Designing an antibody Fv against mercuric reductase

The target is bacterial mercuric reductase, in this sequence: MTIELTVSGMSCGGCAASLQKALLAQPAVSTASVDFASSKAVIESELSKAELIALIEAKGFSAS

The starting Fv, with VH and VL each numbered sequentially: VH: QVQLVQSGAEVKKPGASVKVSCKAFGYTFTKHVLHWVRQAPGQGLEWVGWIDPETGVANYAQKFQGRVTMTRDTSISTAYMELSRLRSDDTAVYYCARVDAEGLVIDIWGQGTMVTVSS VL: DIQMTQSPSSVSASVGDRVTIACRASESIDKYLNWYQQRPGKAPQLLIYAADNLESGVPSRFSGSGSGTDFTLTINSLQPEDFATYYCQQNFDLPLTFGGGTKLEIK

The two are predicted to dock like this:
């Protein structure tokens, strides 16, 4: 299923690219797109919204 | 002119807390993320954390988790960093630093605030 | 965390010399590498961003290069005001991390 989250705190120039790489490294994630300008992450995976938020928060950001 | 002006030097005893202020001039305070970075005497630079002044959301380096709080007051364009349970190895110059409007790089630093922790 | 290793830790040089400072990241950071100059008693100042872009107002004798893990700062024809400490800093991922610094001293 596909979940869209708003990501706050991408406060470094490479933050969106590094988060996208970390999400795609998860076996349960099929696709992930993190857009710096819109602050959106669009993720197709087997993971729940809560699990995806936890992954994003582990990188030091916030998600909703 | 764009600048960040920090509060004056502080001398504290171990176990105390310190709150450093950082006032923004010459730009829209809420449109730029602020980082806090410290530098112990004769040492390199260490990242403490960041705050988004628009939302008040902050995140801290793991080393400081539970001891640091970053806040702001948008009505006076001022950010704050409070560090508690001070110990001697917290002695450092503390800098606030602004990220540019594009979110790409730290482009402006405050003048620094010396915090000395000694018994 | 991404570790940044800077070398040398110090260098003695004369006015007019060319100096090269190295910075290595523990993993690829693409071109998300910045260079700062810090004069004694002053805050750091941005010199170069995104590995090789000169910040406005910075003299053209400064240049940067590199991508991935290996980066260099070059100062051509050193001037008296260039004697300072130089830091690399990655902004690919949080926590932001800095190199240990290179102190450039007059010979």
């Amino acid at each position: 299923m596909t979940i869209e989250l708003t990501v706050s705190g991408m406060s470094c120039g490479g933050c969106a690219a590094s988060l996208q790489k970390a999400l795609l490294a998860q076996p349960a994630v099929s696709t992930a797109s993190v857009d710096f300008a819109s602050s959106k992450a669009v993720i197709e995976s087997e993971l729940s919204k809560a699990e995806l938020i936890a992954l994003i928060e582990a990188k030091g950001f916030s998600a909703s | 002119q764009v600048q960040l002006v920090q509060s004056g030097a502080e001398v504290k005893k171990p176990g105390a807390s310190v709150k450093v202020s950082c006032k923004a001039f010459g730009y829209t305070f809420t449109k730029h993320v602020l980082h806090w970075v410290r530098q112990a005497p004769g040492q390199g630079l260490e990242w403490v954390g960041w705050i988004d002044p628009e939302t008040g959301v902050a995140n801290y380096a793991q080393k400081f988790q539970g001891r640091v709080t970053m806040t702001r007051d948008t009505s006076i364009s001022t950010a704050y960093m409070e560090l508690s349970r001070l110990r001697s190895d917290d002695t450092a110059v503390y800098y606030c630093a602004r990220v540019d409007a594009e979110g790409l790089v730290i482009d402006i630093w405050g003048q620094g605030t010396m915090v000395t922790v000694s018994s | 965390d991404i570790q940044m290793t800077q070398s040398p830790s110090s260098v003695s040089a004369s006015v007019g010399d060319r100096v090269t400072i190295a910075c290595r990241a523990s993993e690829s950071i693409d071109k998300y590498l910045n260079w700062y100059q810090q004069r004694p008693g002053k805050a750091p100042q941005l010199l170069i961003y995104a590995a090789d872009n000169l910040e406005s107002g910075v003299p053209s004798r400064f240049s940067g290069s590199g991508s991935g893990t290996d980066f260099t700062l070059t100062i051509n024809s050193l001037q008296p005001e260039d004697f300072a400490t130089y830091y690399c800093q990655q902004n690919f991922d949080l926590p932001l991390t800095f190199g240990g610094g290179t102190k450039l001293e007059i010979k």

Every structure here is predicted, and each reported effect rests on a computed assessment of the interface, not on a measurement.

Q: The starting design, our first baseline, cannot be placed reliably on the target, so the contacts of VL Tyr32 are unknown. Is the target predicted to be bound less tightly after VL Tyr32→Gln?

A: Yes, less tightly. This variant cannot be placed reliably either, so no contacts explain the drop. Tyrosine stays.

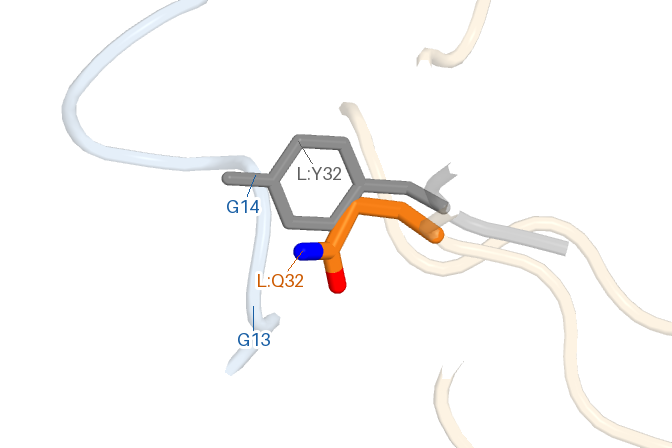
VL Tyr32→Gln is shown with the old side chain gray, the new one orange, and target Gly13 and Gly14 blue. Dashes in these pictures mark polar contacts in a single prediction; some don't hold up in repeat predictions, and the text doesn't count them.

Q: The contacts of VH Val33, in CDR-H1, are likewise unknown. Does VH Val33→Tyr reduce the binder's modelled hold on the target?

A: No, the predicted hold becomes firmer, and a credible pose appears. The tyrosine lies against target Gly9, Met10 and Ser11 and hydrogen-bonds to the Gly9 backbone. Glycine leaves its backbone accessible, and a long ring tipped with a hydroxyl probably reaches it where valine cannot. This variant becomes the baseline.

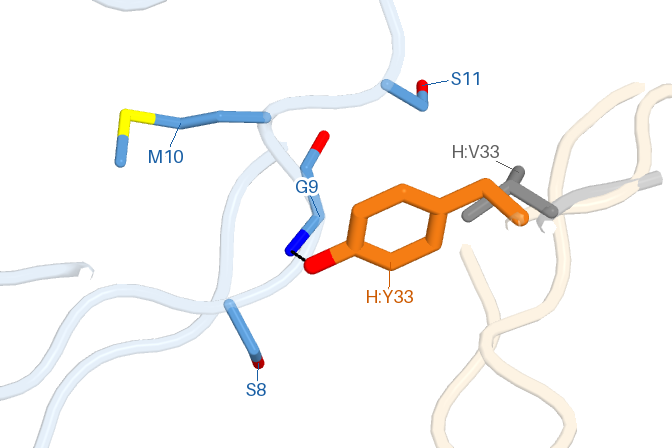
VH Val33→Tyr is shown beside target Ser8, Gly9, Met10 and Ser11.

Q: VH Tyr33 covers target Gly9 to Ser11, while VL Asn91, in CDR-L3, bonds backbone to backbone with target Gly13 and Gly14. Is VH Tyr33→Val + VL Asn91→Asp positive, negative or null for predicted affinity?

A: Negative, most likely. Valine touches only target Ser11. Aspartate keeps both backbone bonds and adds contacts with target Cys12 and Gly13. Losing the tyrosine plausibly hurts, given the previous variant, but the aspartate's share is unknown. Neither swap is kept.

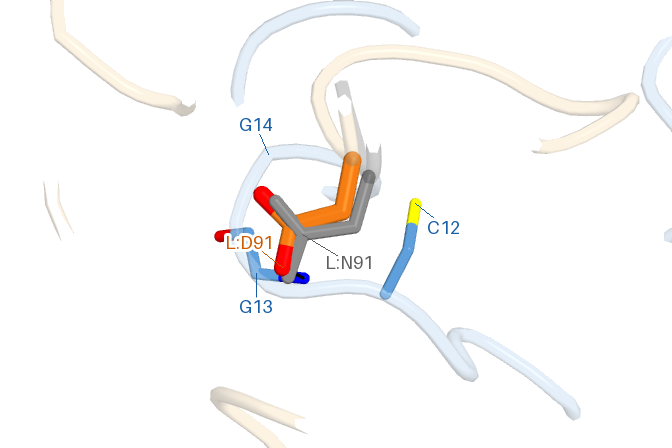
VL Asn91→Asp is shown with target Cys12, Gly13 and Gly14.

Q: After VL Asn91→Leu alone, at that same position beside target Gly13 and Gly14, how well is the binder expected to bind?

A: Probably less well than before. Leucine touches target Cys12 but loses the backbone bond to Gly13, and neighbouring VL Phe92 loses its bond to target Ser18. A branched, nonpolar side chain may disturb how the loop sits. The baseline stands.

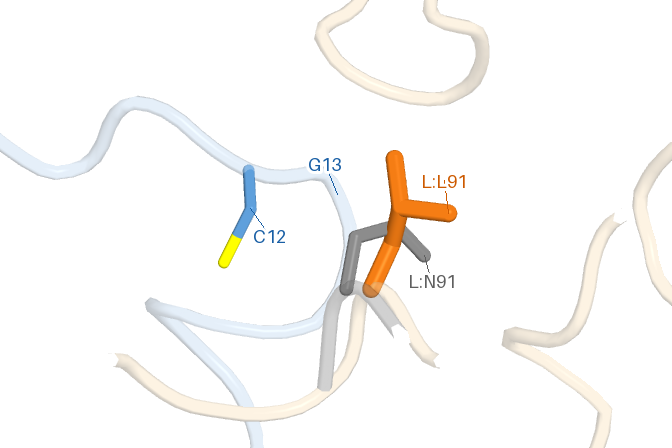
VL Asn91→Leu is shown with target Cys12 and Gly13.

Q: VL Phe92 rests against target Gly14, Ala17 and Ser18, and its backbone bonds to target Cys15 and Ser18. Will predicted binding be less tight after VL Phe92→Tyr?

A: No, about equally tight. Tyrosine keeps both backbone bonds and still meets target Gly14 and Ser18, so the added hydroxyl seems to offer little. The swap is not carried forward.

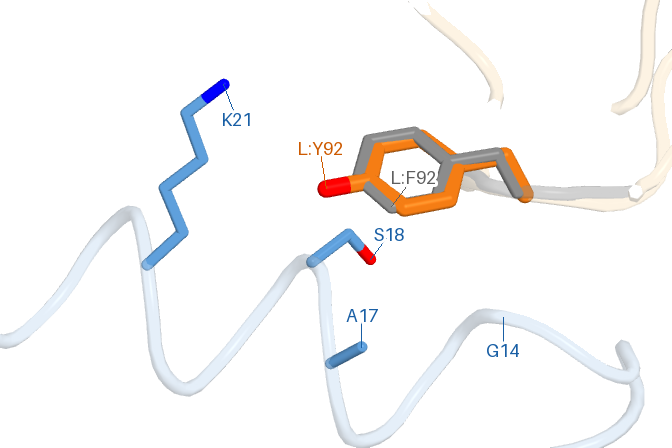
VL Phe92→Tyr is shown near target Gly14, Ala17, Ser18 and Lys21.

Q: In CDR-H3, VH Val99 only grazes target Ser11, and VH Leu104 just reaches target Gly13. Does VH Val99→Ala + VH Leu104→Val reduce the modelled hold?

A: Yes, greatly, and no dependable pose remains. Both side chains shrink, so their bulk may have supported the loop's shape despite their light contact. The two effects cannot be separated, and both swaps are dropped.

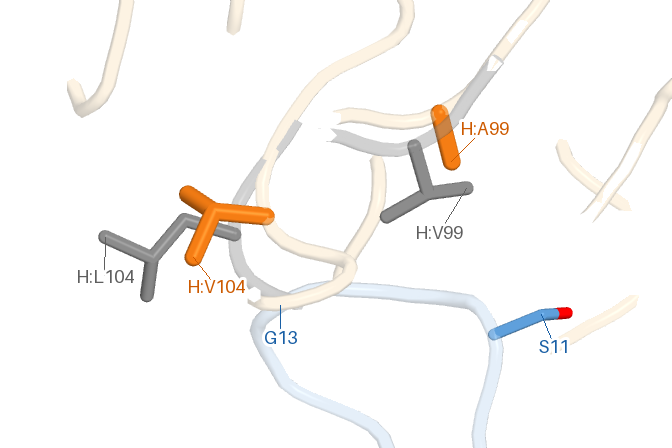
VH Val99→Ala + VH Leu104→Val is shown with target Ser11 and Gly13.

Q: VH Asn59, in CDR-H2, touches target Gly60, and VL Phe92 lies along the target helix from Gly14 to Ser18. How does VH Asn59→Arg + VL Phe92→Ser rate for predicted affinity: positive, negative or null?

A: Positive, most likely. Arginine forms a salt bridge with target Glu57, contacts Gly60 and Ser62, and hydrogen-bonds to Ser62. Serine gives up the ring's packing but keeps the backbone bonds and adds a hydrogen bond to target Ser18. The new polar contacts probably help, though this variant cannot credit either swap alone. Both enter the baseline.

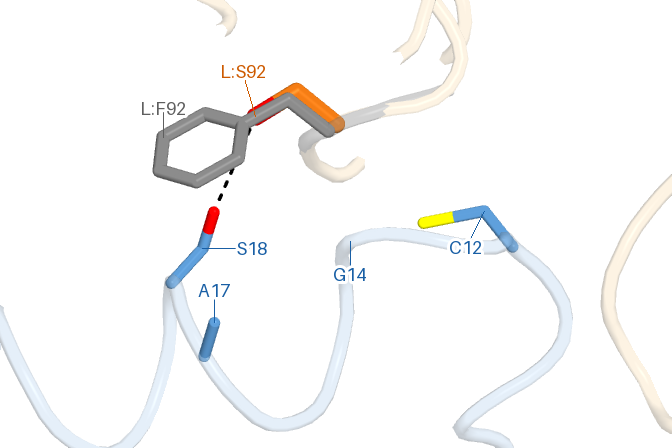
VL Phe92→Ser is shown with target Cys12, Gly14, Ala17 and Ser18.

Q: VL Ser92 now bonds to target Cys15 and Ser18. After VL Ser92→Tyr, how well is the binder expected to bind?

A: Probably about as well as before. Tyrosine trades the side-chain hydrogen bond for packing against target Gly14 and Ser18. Phenylalanine, serine and tyrosine all make the same backbone bonds, suggesting that this position works mainly through its main chain. Serine stays.

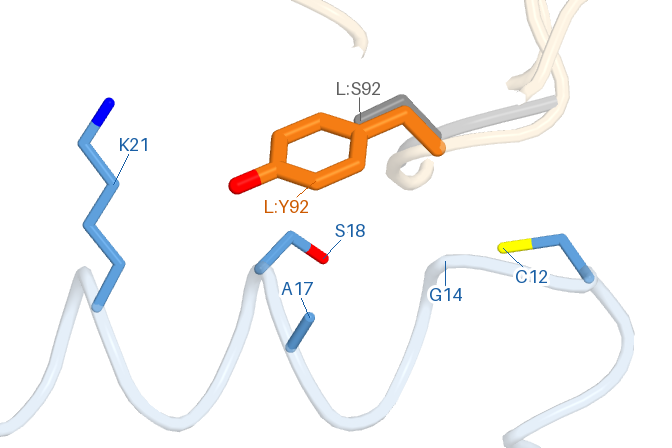
VL Ser92→Tyr is shown near target Gly14, Ala17, Ser18 and Lys21.

Q: VH His35 hydrogen-bonds to both the backbone and side chain of target Ser11, and VH Val99 sits against the same serine. Is the target predicted to be bound less tightly after VH His35→Leu + VH Val99→Trp?

A: Yes, far less tightly, and the binder's placement becomes uncertain. Leucine cannot replace histidine's hydrogen bonds, and tryptophan may crowd the site. Either could be responsible, and neither is kept.

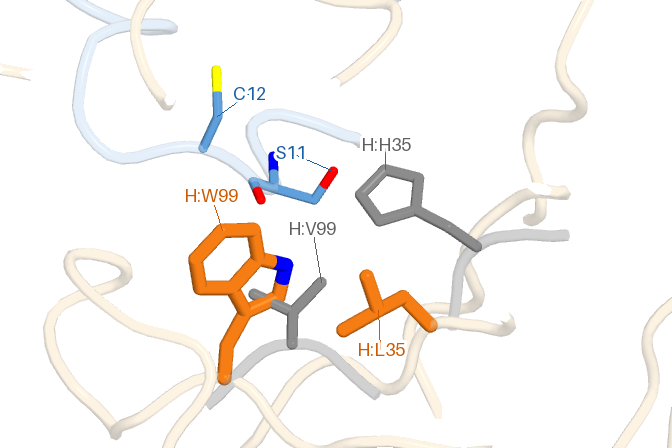
VH His35→Leu + VH Val99→Trp is shown with target Ser11 and Cys12.

Q: In the current baseline, VL Asn91 touches target Cys12 and bonds to the Gly13 and Gly14 backbone. Does VL Asn91→Leu reduce the modelled hold in this setting?

A: Yes, the predicted hold is reduced. Both backbone bonds survive this time, but the contact with target Cys12 goes, as does a bond from VH Leu104 to target Gly13. Each leucine variant thus loses a bond to that glycine, hinting that asparagine better supports the local geometry. It stays.

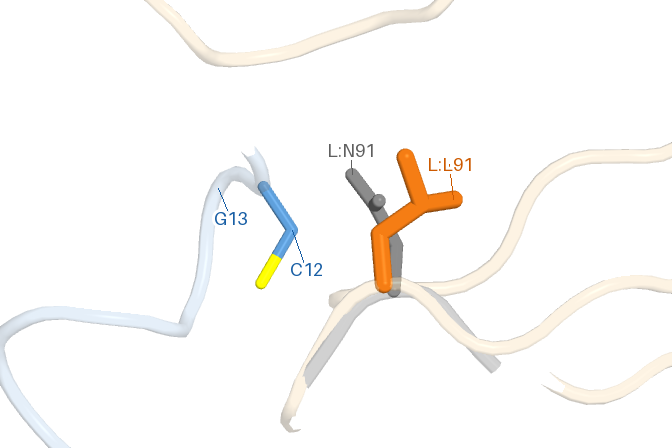
VL Asn91→Leu is shown beside target Cys12 and Gly13.

Q: VL Tyr32, in CDR-L1, lies over target Gly13 and Gly14. Is VL Tyr32→Ser positive, negative or null for computed affinity?

A: Strongly negative, most likely, with no trustworthy pose left. Adjacent glycines offer a bare stretch of backbone that a broad ring can cover. Serine probably cannot provide that cover, which would also fit the earlier result with glutamine. The baseline is unchanged.

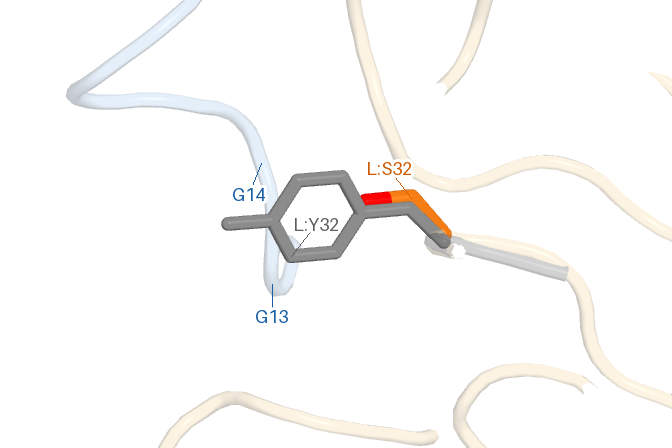
VL Tyr32→Ser is laid onto the earlier design's pose, beside target Gly13 and Gly14.

Q: VH Tyr33 contacts target Gly9 and Ser11, while VL Leu94 nestles against target Cys15, Gly60 and Phe61. After VH Tyr33→Val + VL Leu94→Ser, how well is the binder expected to bind?

A: Probably far less well than before, and it can no longer be placed with confidence. Removing packing from two parts of the site at once may be the cause, although the serine's own effect is not isolated. Both swaps are set aside.

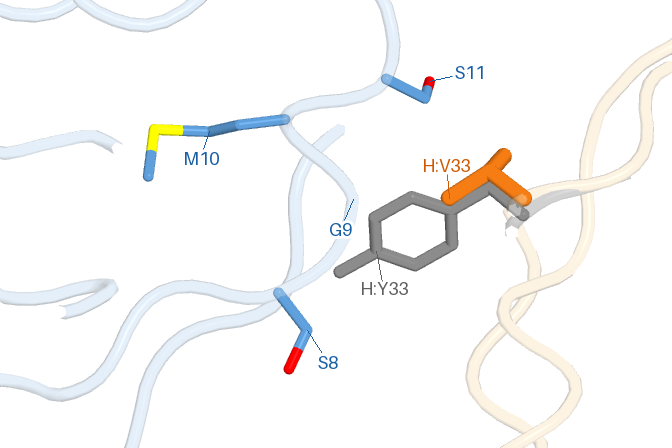
VH Tyr33→Val is laid onto the earlier design's pose, with target Ser8 to Ser11.

Q: VH Glu102 only brushes target Phe36, and VL Tyr32 covers target Gly13 and Gly14. Will predicted binding be less tight after VH Glu102→Trp + VL Tyr32→Ser?

A: Yes, far less tight, again without a reliable pose. The serine swap caused a large drop by itself, so this variant says little about the tryptophan. Neither is kept.

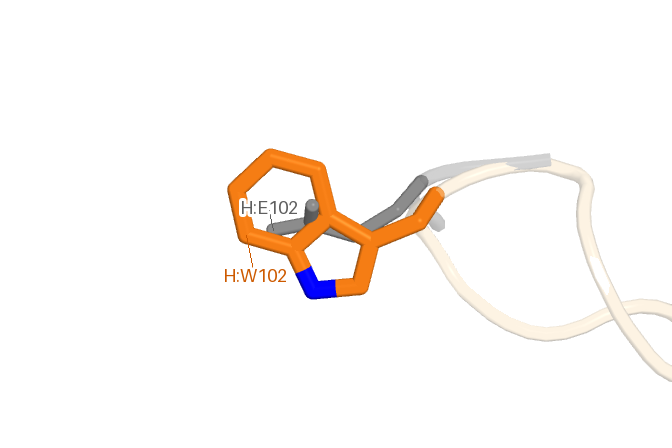
VH Glu102→Trp is laid onto the earlier design's pose, with no target residue close enough to draw.

Q: VH Arg59 pairs with target Glu57 and contacts Gly60 and Ser62. Does VH Arg59→Tyr reduce the modelled hold?

A: Yes, the predicted hold weakens. Tyrosine still touches target Gly60 and bonds to the Glu57 backbone, but the salt bridge and the Ser62 contacts disappear. A long, positive side chain appears to suit this acidic spot better than a neutral ring. Arginine stays.

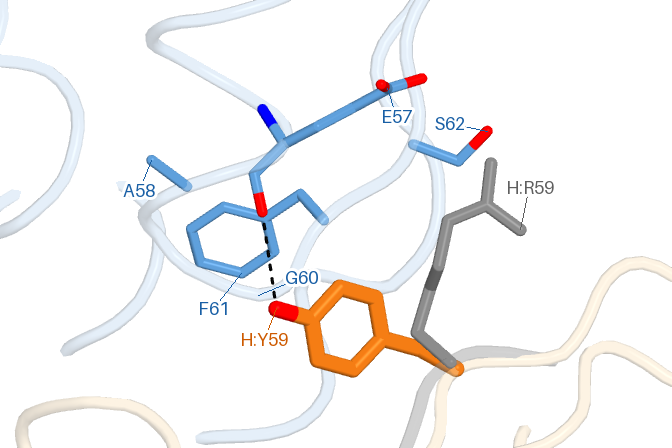
VH Arg59→Tyr is shown with target Glu57, Ala58, Gly60, Phe61 and Ser62.

Q: VH Gly103, in CDR-H3, skims target Met10 through Gly13 and Phe36. How does VH Gly103→Arg rate for predicted affinity: positive, negative or null?

A: Strongly positive, most likely. The arginine hardly reaches target Gly13, so its own contacts do not explain the gain. Its neighbour VH Leu104, however, now presses against target Cys12, Gly13 and Phe36. Replacing a flexible glycine may settle the loop in a shape that presents the leucine better. This variant becomes the baseline.

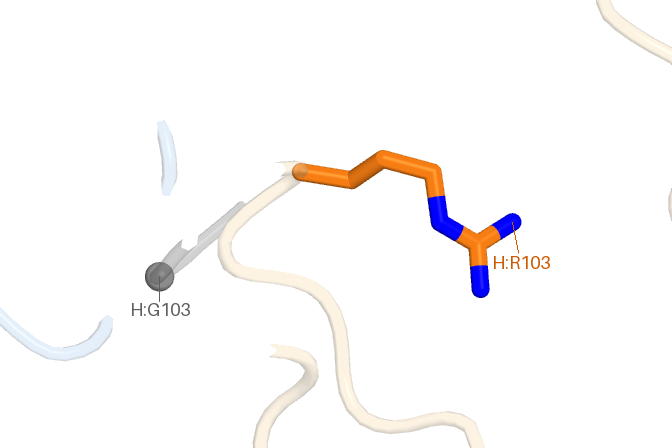
VH Gly103→Arg is shown with the earlier binder laid onto the variant's pose and no target residue close enough to draw.

Q: VL Asn91 meets target Cys12 to Gly14, and VL Asp93 touches target Ser18 and forms a salt bridge with target Lys59. After VL Asn91→Tyr + VL Asp93→Glu, how well is the binder expected to bind?

A: Probably less well than before. Tyrosine keeps the backbone bonds and lies against target Cys12 and Gly13, but glutamate loses the salt bridge despite having the same charge. Its extra length may misplace the acid, though the tyrosine could also contribute. The baseline stands.

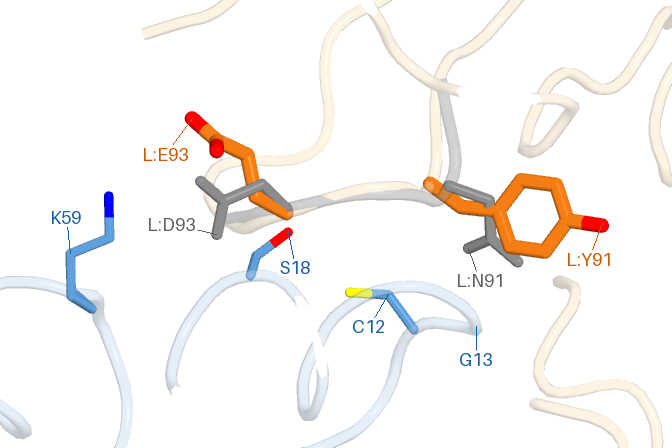
VL Asn91→Tyr + VL Asp93→Glu is shown with target Cys12, Gly13, Ser18 and Lys59.

Q: VL Leu94, in CDR-L3, contacts target Cys15, Gly60 and Phe61. Is the target predicted to be bound less tightly after VL Leu94→Lys?

A: Yes, far less tightly. Lysine keeps those contacts and even adds hydrogen bonds to target Gly9 and Ser11, so its contacts alone do not explain the loss. The likely cost is burying a charge in a largely nonpolar spot without an acidic partner. Leucine stays.

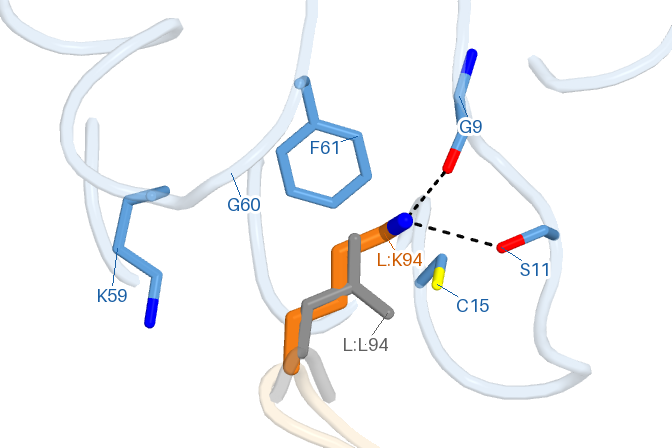
VL Leu94→Lys is shown with target Gly9, Ser11, Cys15, Lys59, Gly60 and Phe61.

The best design overall carries VH Val33→Tyr + VH Asn59→Arg + VH Gly103→Arg + VL Phe92→Ser. It has a confidently modelled interface and is predicted to bind far better than the start.

Its sequence is: VH: QVQLVQSGAEVKKPGASVKVSCKAFGYTFTKHYLHWVRQAPGQGLEWVGWIDPETGVARYAQKFQGRVTMTRDTSISTAYMELSRLRSDDTAVYYCARVDAERLVIDIWGQGTMVTVSS VL: DIQMTQSPSSVSASVGDRVTIACRASESIDKYLNWYQQRPGKAPQLLIYAADNLESGVPSRFSGSGSGTDFTLTINSLQPEDFATYYCQQNSDLPLTFGGGTKLEIK

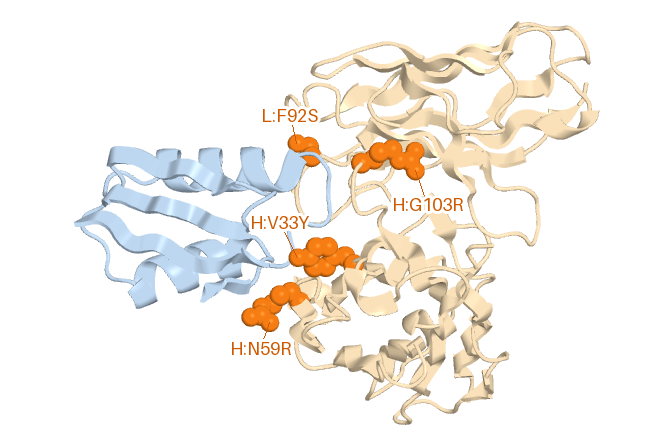
The whole final complex is shown with the target pale blue, the binder pale orange, and side chains that differ from the start as orange spheres.

Against this target, the predictions favor aromatic rings over exposed glycines: VH Tyr33 on target Gly9, and VL Tyr32 on target Gly13 and Gly14. VH Trp50, never varied, spans target Ser8, Gly9, Phe61 and Ser62. Around target Ser11 they favor the hydrogen-bonding VH His35 together with the compact VH Val99. Nonpolar packing comes from VL Leu94 by target Cys15 and Phe61, and from VH Leu104 by target Cys12 and Phe36. Arginine is strongly preferred to glycine at VH 103, perhaps for loop shape.

The favored design also pairs its charges, VH Arg59 with target Glu57 and VL Asp93 with target Lys59, and bonds its CDR-L3 backbone to target Gly13 through Cys15. In that loop, asparagine is preferred at VL 91, while VL 92 accepts serine or an aromatic ring. The predictions argue against replacing either glycine-covering tyrosine with a smaller residue, shrinking VH 99 and VH 104 together, or replacing VH His35 and VH Val99 with leucine and tryptophan. They also disfavor giving up the salt bridges or placing a positive charge at VL 94, even one that adds hydrogen bonds.